# Shaping a minibinder against an Lrp/AsnC family regulator

The target is an Lrp/AsnC family transcriptional regulator from Ruthenibacterium, or possibly one domain of it.

Target sequence: MEKLLKILSENARISLEDLAAMTGMGTAEVAAALDDYRTRGIIHGYQALIDWEKAGANHVQALIELRVTPKRDFGFDEVAQTVASFDEVDSVMLMSGGYDLCVMLSGKSFQEIALFVARRLSTLDGVLSTTTHFVLHTYKKDRVMYDGETVDEREQQ

Starting binder, 75 residues: GVDAEIARLVREVSAMGPEMAEIAQELVRIVLKDKSGSAEEQHDKRVALAVYLDSLKQGPPPARRLVRQVARELQ

The target site comprises a helix (F110, Q111, A114, L115, A118, R119), strand residues (T130, T132, F134) and nearby loop residues, including S109 and L136. The binder meets it with helices 3 and 4. All structures and binding outcomes here come from computation, and none is measured.

Each step is compared with the running best, initially the starting design, which changes only when a variant is predicted to bind better.

## The end of helix 4

Under L74->V, the interface is predicted to become much weaker. The binder's L74 rests against the target's F110 and makes a backbone hydrogen bond to Q111. Valine keeps the bond but loses F110, probably because it is too short. Farther away, the salt bridge from the binder's D44 to the target's R119 also disappears.

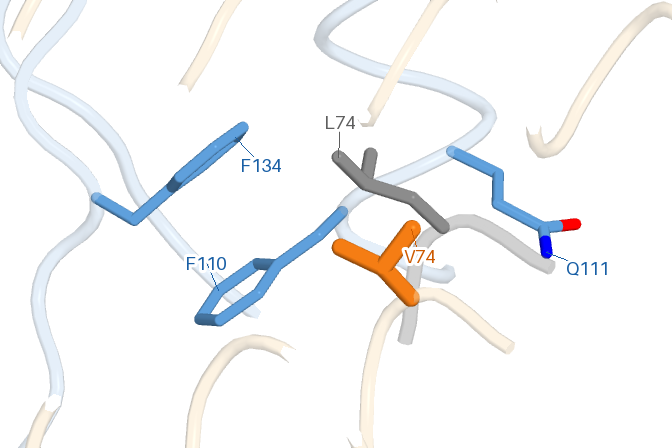
L74->V near the target's F110, Q111 and F134; in the close-ups, old side chains are gray, new ones orange and target residues blue. In every panel, a dashed line is a polar contact in that particular model; the discussion ignores those that don't recur across predictions.

## The face of helix 3 and its neighbors

If V51->E/S55->K is engineered into this binder, the target is expected to find it a far looser partner. The binder's V51 lies against the target's A114 and A118, while S55 touches T132 and hydrogen-bonds to its backbone. The variant cannot be placed reliably. Burying a charge against alanines may be costly, but either replacement could be responsible.

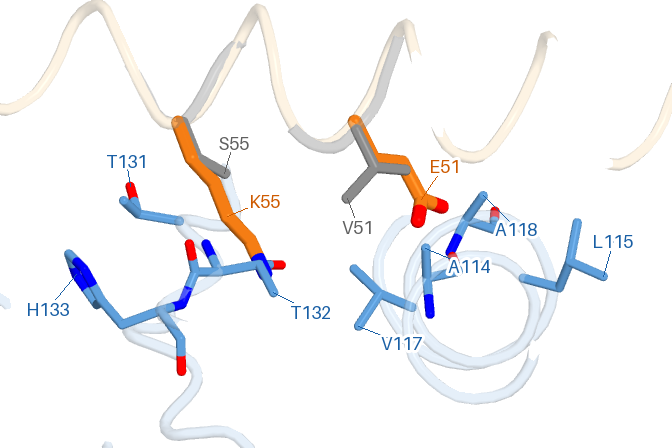
V51->E/S55->K laid onto the earlier pose, with the target's A114, A118 and T132.

V51->K/E73->S renders the binder much less potent at binding the target in the model. Again the binding position is uncertain. Lysine brings the opposite charge to the same nonpolar patch, and serine shortens a helix 4 side chain that leans on the target's F110. Both are plausible liabilities.

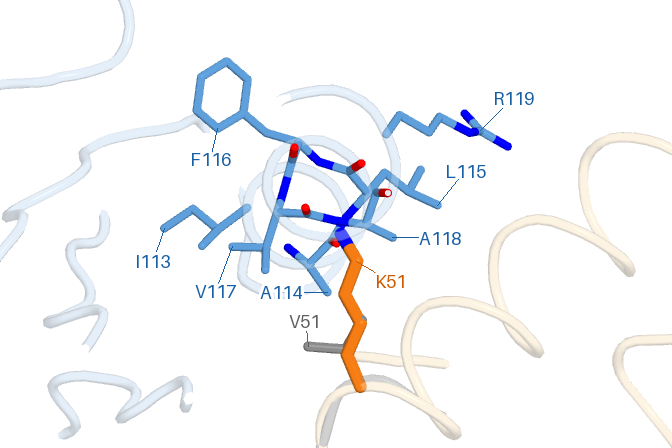
V51->K laid onto the earlier pose, with the target's A114, L115 and A118.

Carrying A48->L/V51->F, the modelled complex appears far less stable than the running best. The binder's A48 sits against the target's Q111, one helical turn from V51. Both replacements are hydrophobic, yet no dependable arrangement emerges, suggesting too much bulk against the target helix.

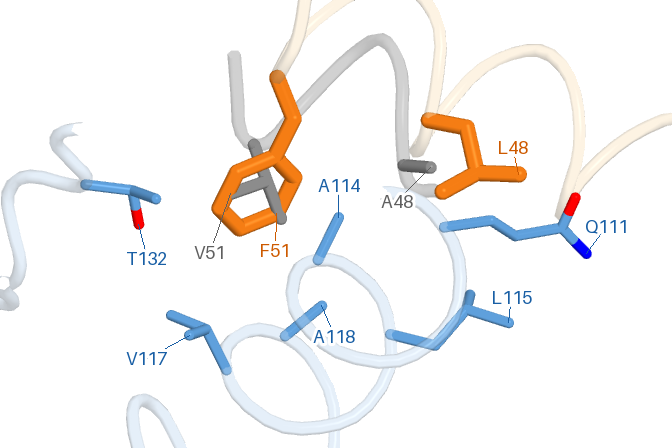
A48->L/V51->F beside the target's Q111, A114 and A118.

Set against the running best, the D54->L variant is predicted to bind more weakly. Binder position 54 only grazes the target's T130 with either side chain, so leucine finds little to bury itself against. The binder's V51 moves from A118 to T132, but the contacts offer no clear explanation.

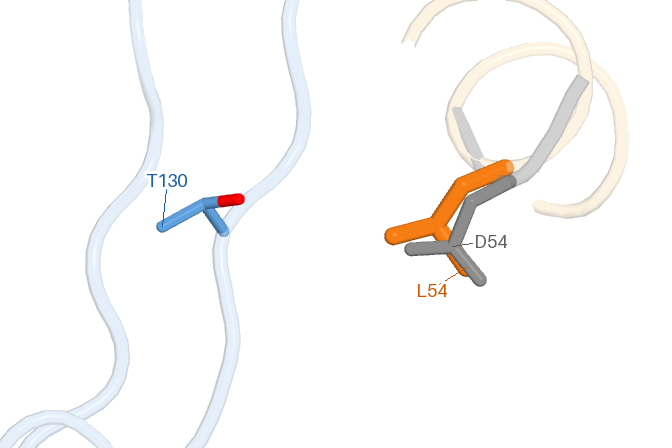
D54->L beside the target's T130.

Under K45->Q/S55->Q, the computed interface becomes much weaker. Binder position 45 remains marginal to the target's Q111. Q55 keeps the hydrogen bond to the T132 backbone and also reaches F134, but the binder shifts, its Q58 leaving T131 and its V70 leaving F134. The longer side chain at 55 may disturb the fit, though it is not tested alone.

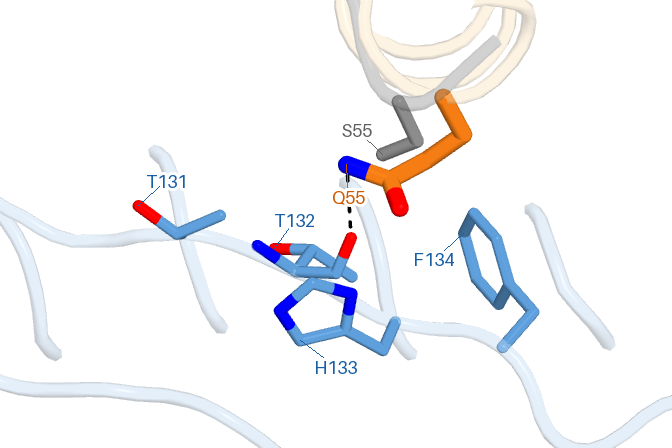
S55->Q with the target's T132 and F134, the old binder laid onto the new pose.

## Around the target helix

With E73->D built in, the target is predicted to find the binder a looser partner. Both acids touch the target's F110, but the binder's Q69 loses L136. Since the charge is unchanged, glutamate's extra reach, or its greater comfort in a helix, probably matters.

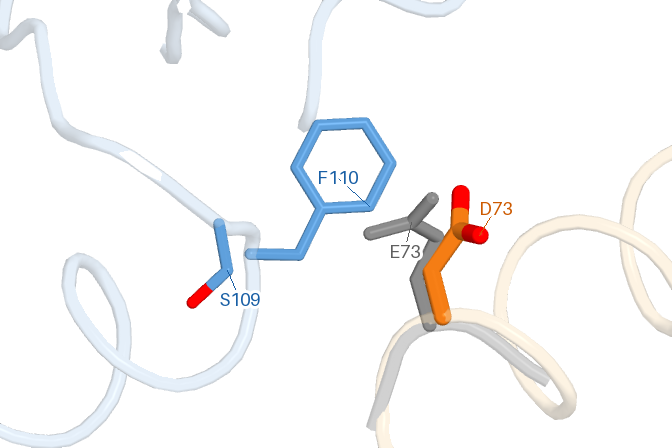
E73->D beside the target's S109 and F110.

A48->L alone is expected to render the binder much less potent at binding. Leucine extends beyond the target's Q111 to A114 and L115, but the binder shifts, and its D44 and V47 both come off L115. The larger residue seems to act as a wedge, gaining contacts at its neighbors' expense.

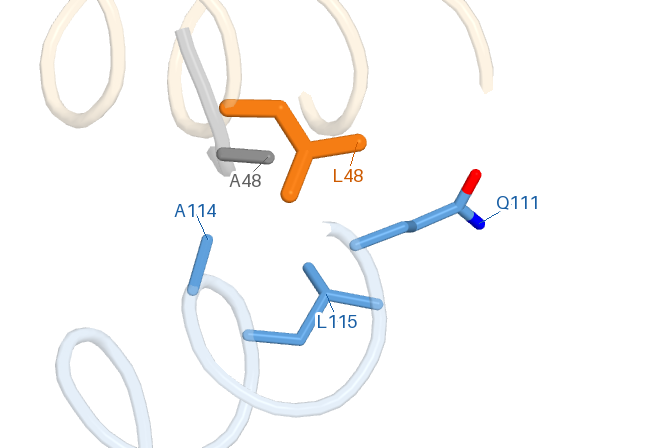
A48->L against the target's Q111, A114 and L115.

Carrying D44->W/V70->L, the predicted complex appears far less stable than the running best. The binder's D44 touches the target's L115 and pairs with R119, while V70 touches F110 and F134. The variant has no trustworthy placement. Tryptophan cannot form the salt bridge, a possible cause, although this step does not separate the replacements.

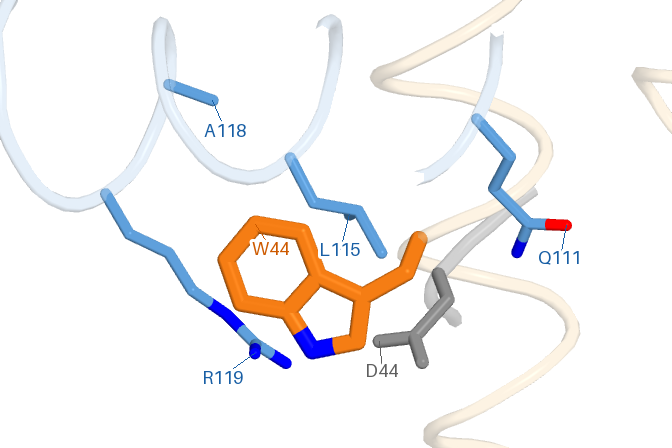
D44->W near the target's L115 and R119.

## The target's strand and phenylalanines

Compared with the running best, the Y52->H/D54->K variant is predicted to bind far more weakly. The binder's Y52 lies against the target's F134, and histidine offers a smaller, more polar ring. Lysine reverses the charge near T130. The model leaves the docking unresolved, so the cause remains open.

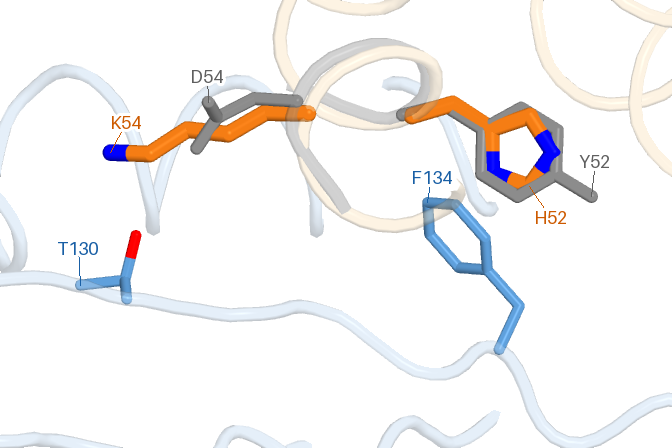
Y52->H/D54->K near the target's T130 and F134.

Under H43->E/V70->L, the interface is predicted to become stronger, and this variant becomes the running best. Binder position 43 only brushes the target's R119 before and after, though glutamate may add some attraction. L70 keeps F110 but gives up F134, and the binder settles differently: its V51 exchanges A118 for T132 and F134, Y52 gains F110, and S55 loses T132 along with the hydrogen bond.

Neither replacement can take sole credit. Similar V51 and Y52 contacts arise in less favorable variants, so they cannot explain the gain alone. Leucine at 70 is evidently acceptable here, which points to D44->W as the likelier trouble in the earlier pair.

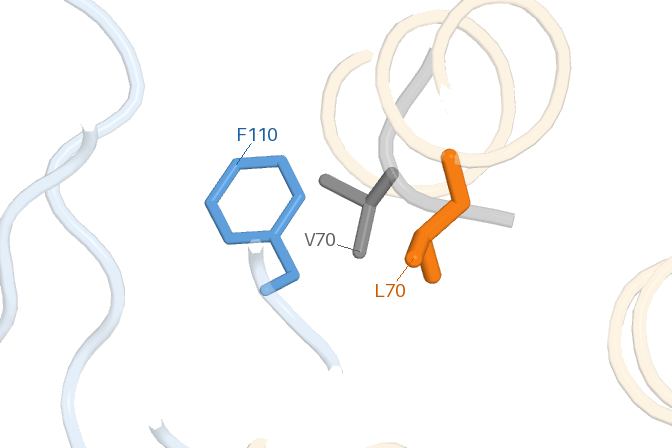
V70->L against the target's F110, the old binder laid onto the new pose.

If L66->R/E73->N is introduced, the target is expected to find the binder a looser partner. In the running best, the binder's L66 spans the target's F110, F134 and L136, whereas arginine keeps only L136. E73 touches S109 and F110 and hydrogen-bonds to the backbone of F110 and Q111, whereas asparagine merely touches F110. Both losses probably count, and new contacts elsewhere do not compensate.

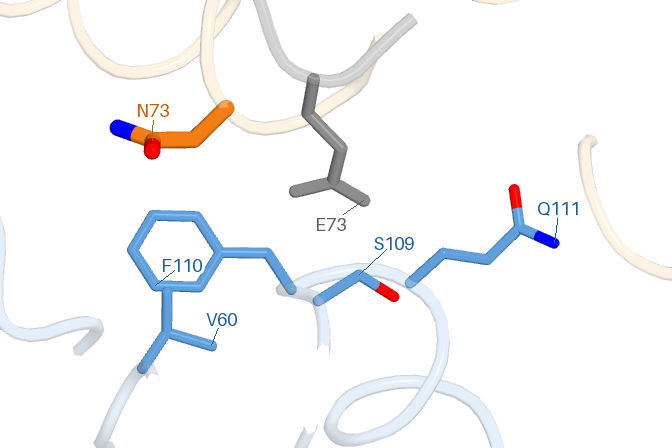
E73->N near the target's S109, F110 and Q111.

A48->I/L70->F renders the binder much less potent at binding, by prediction. Larger side chains replace those facing the target's Q111 and F110, and the complex can no longer be modelled with confidence. Crowding at 48 would agree with A48->L, but phenylalanine may contribute.

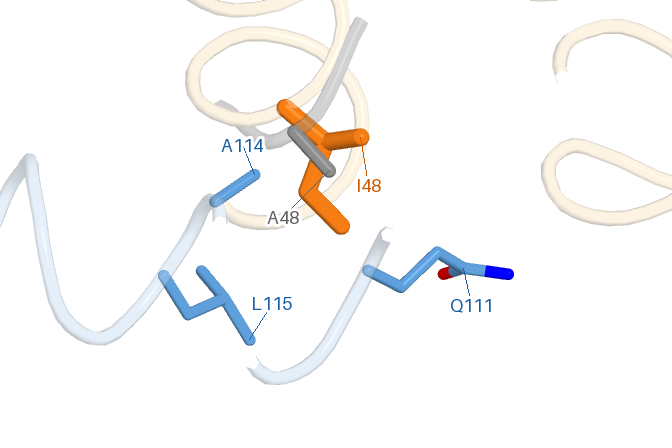
A48->I near the target's Q111, A114 and L115.

Carrying S55->A, the computed complex appears more stable than the running best and takes its place. Both side chains touch the target's F134, and no contacts change. With the T132 hydrogen bond already gone, alanine probably sheds an unneeded hydroxyl beside a nonpolar ring while favoring the helix. Its small size also contrasts with the lysine and glutamine tried here.

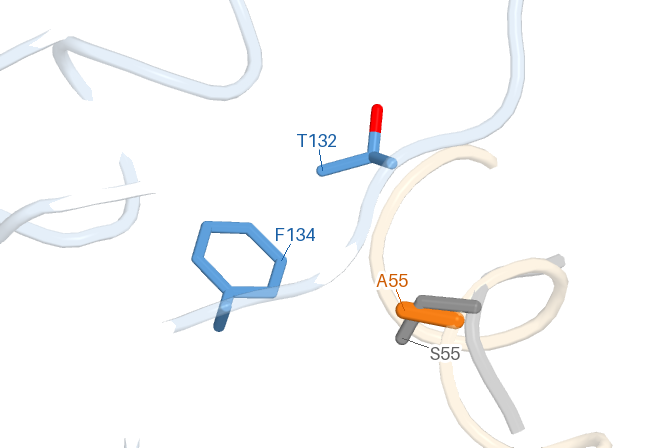
S55->A beside the target's T132 and F134.

## Along helix 4

Against the running best, the P61->E/L74->Y variant is predicted to bind tighter, so both replacements are carried forward. The binder's L74 has no steady target contact by now, whereas tyrosine lies against the target's Q111 and hydrogen-bonds to it. Reach appears useful here, consistent with valine's poor showing. Position 61 makes no lasting contact either way, but replacing proline could affect the helix, so the credit remains undivided.

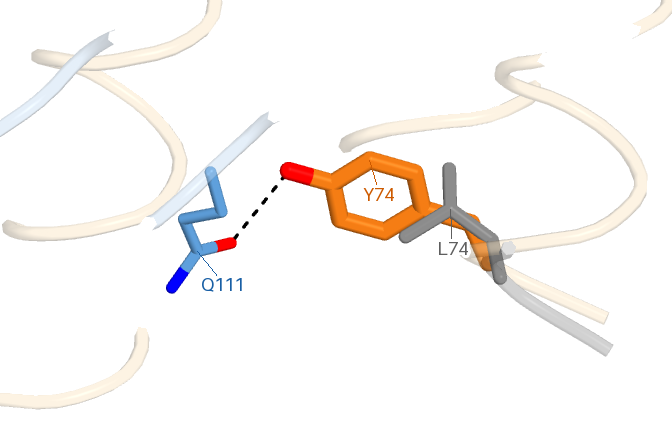
L74->Y beside the target's Q111.

Under K45->E/L70->E, the modelled interface becomes much weaker. Binder position 45 still only skims the target's Q111. E70 remains against F110, but the binder's E73 loses its contacts with S109 and F110, including the hydrogen bond to the F110 backbone. An acid beside an aromatic ring and close to E73 is a likely problem, though the charge reversal at 45 may contribute.

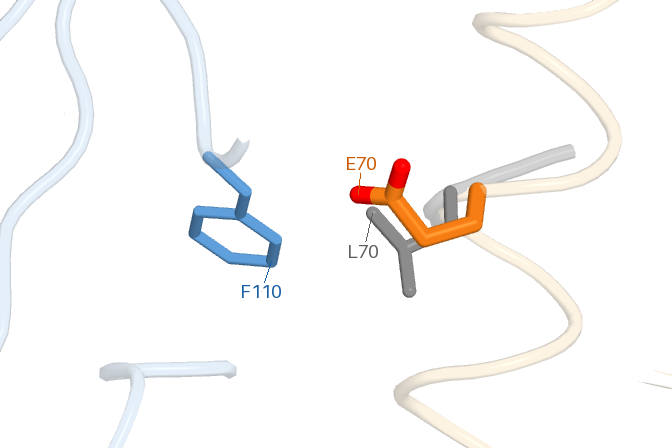
L70->E against the target's F110.

With Q69->K engineered in, the target is predicted to find the binder an essentially unchanged partner, and the running best stays. Both residues touch the target's F110 and L136 and hydrogen-bond to the L136 backbone. A long side chain with a hydrogen-bond donor seems sufficient.

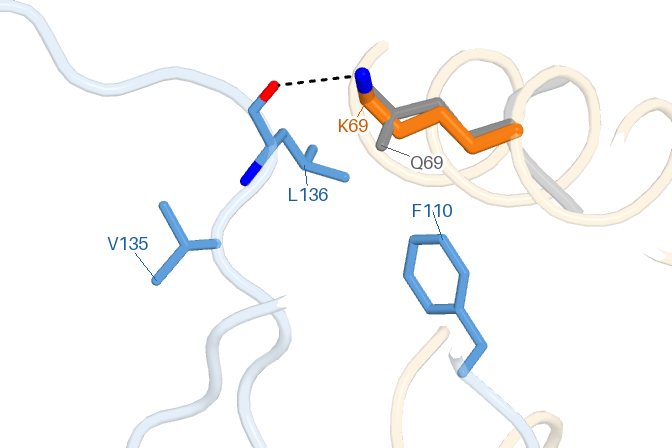
Q69->K beside the target's F110, V135 and L136.

## The patches at R119 and L136

E43->P/D44->G is predicted to render the binder far less potent at binding. Proline loses the faint contact with the target's R119, and glycine gives up the salt bridge and scarcely reaches L115. The binder's A48 also leaves Q111. Both new residues tend to destabilize helices, so backbone effects may compound the lost contacts.

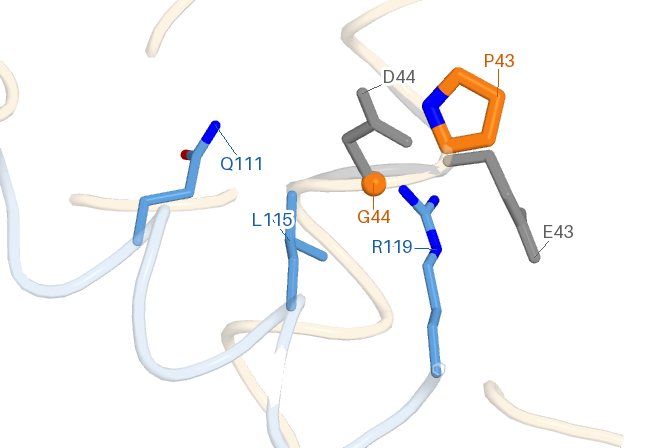
E43->P/D44->G near the target's Q111, L115 and R119.

Carrying L66->M, the modelled complex appears about as stable as the running best, which is retained. Methionine loses the target's F110 but keeps F134 and L136. Unlike arginine, it preserves the hydrophobic character that this patch seems to prefer.

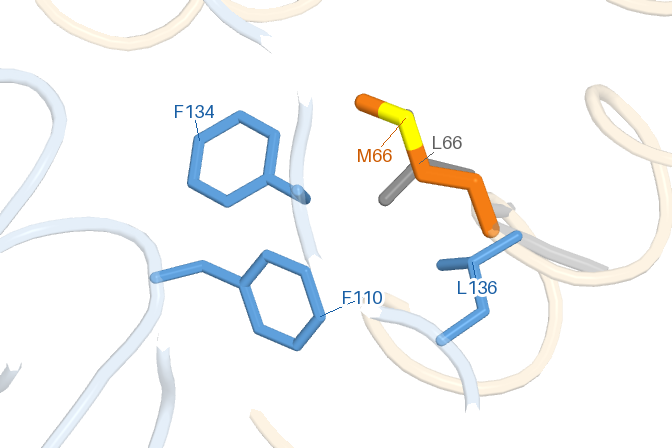
L66->M near the target's F110, F134 and L136.

## What this target wants from a binder

The best design overall combines H43->E/S55->A/P61->E/V70->L/L74->Y. It is predicted to bind far better than the start, with a confidently modelled interface.

Final binder: GVDAEIARLVREVSAMGPEMAEIAQELVRIVLKDKSGSAEEQEDKRVALAVYLDALKQGPEPARRLVRQLAREYQ

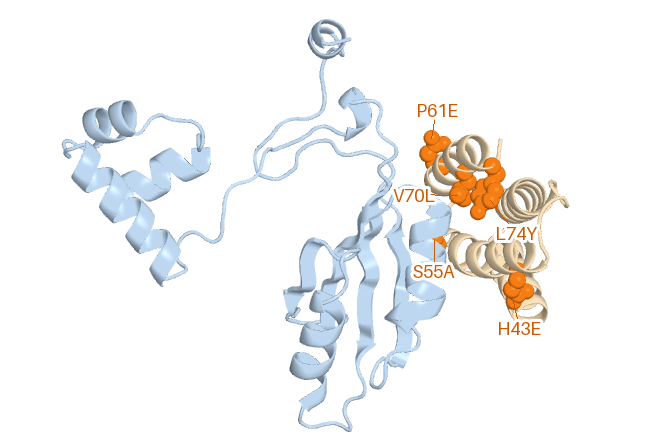
The final complex, with the target pale blue, the binder pale orange and side chains differing from the start shown as orange spheres.

The predictions favor a compact face on binder helix 3: alanine at 48 against the target's Q111, valine at 51 against A114, T132 and F134, and alanine at 55 against F134. The binder's Y52 spans the target's F110 and F134, while V47 and an acidic D44 cover L115, with D44 also pairing with R119.

On binder helix 4, they favor leucine or methionine at 66 and leucine at 70, covering the target's nonpolar patch of F110, F134 and L136. Longer polar side chains bind the rim: glutamine or lysine at 69 reaches the L136 backbone, glutamate at 73 the F110 and Q111 backbone, and tyrosine at 74 meets Q111.

The clearest things to avoid, according to the predictions, are bulk at binder position 48 and shortening at 73 or 74. Leucine at the peripheral position 54 also fares worse. Paired replacements argue, less conclusively, against charge at 51, 66 or 70, long side chains at 55, and giving up D44.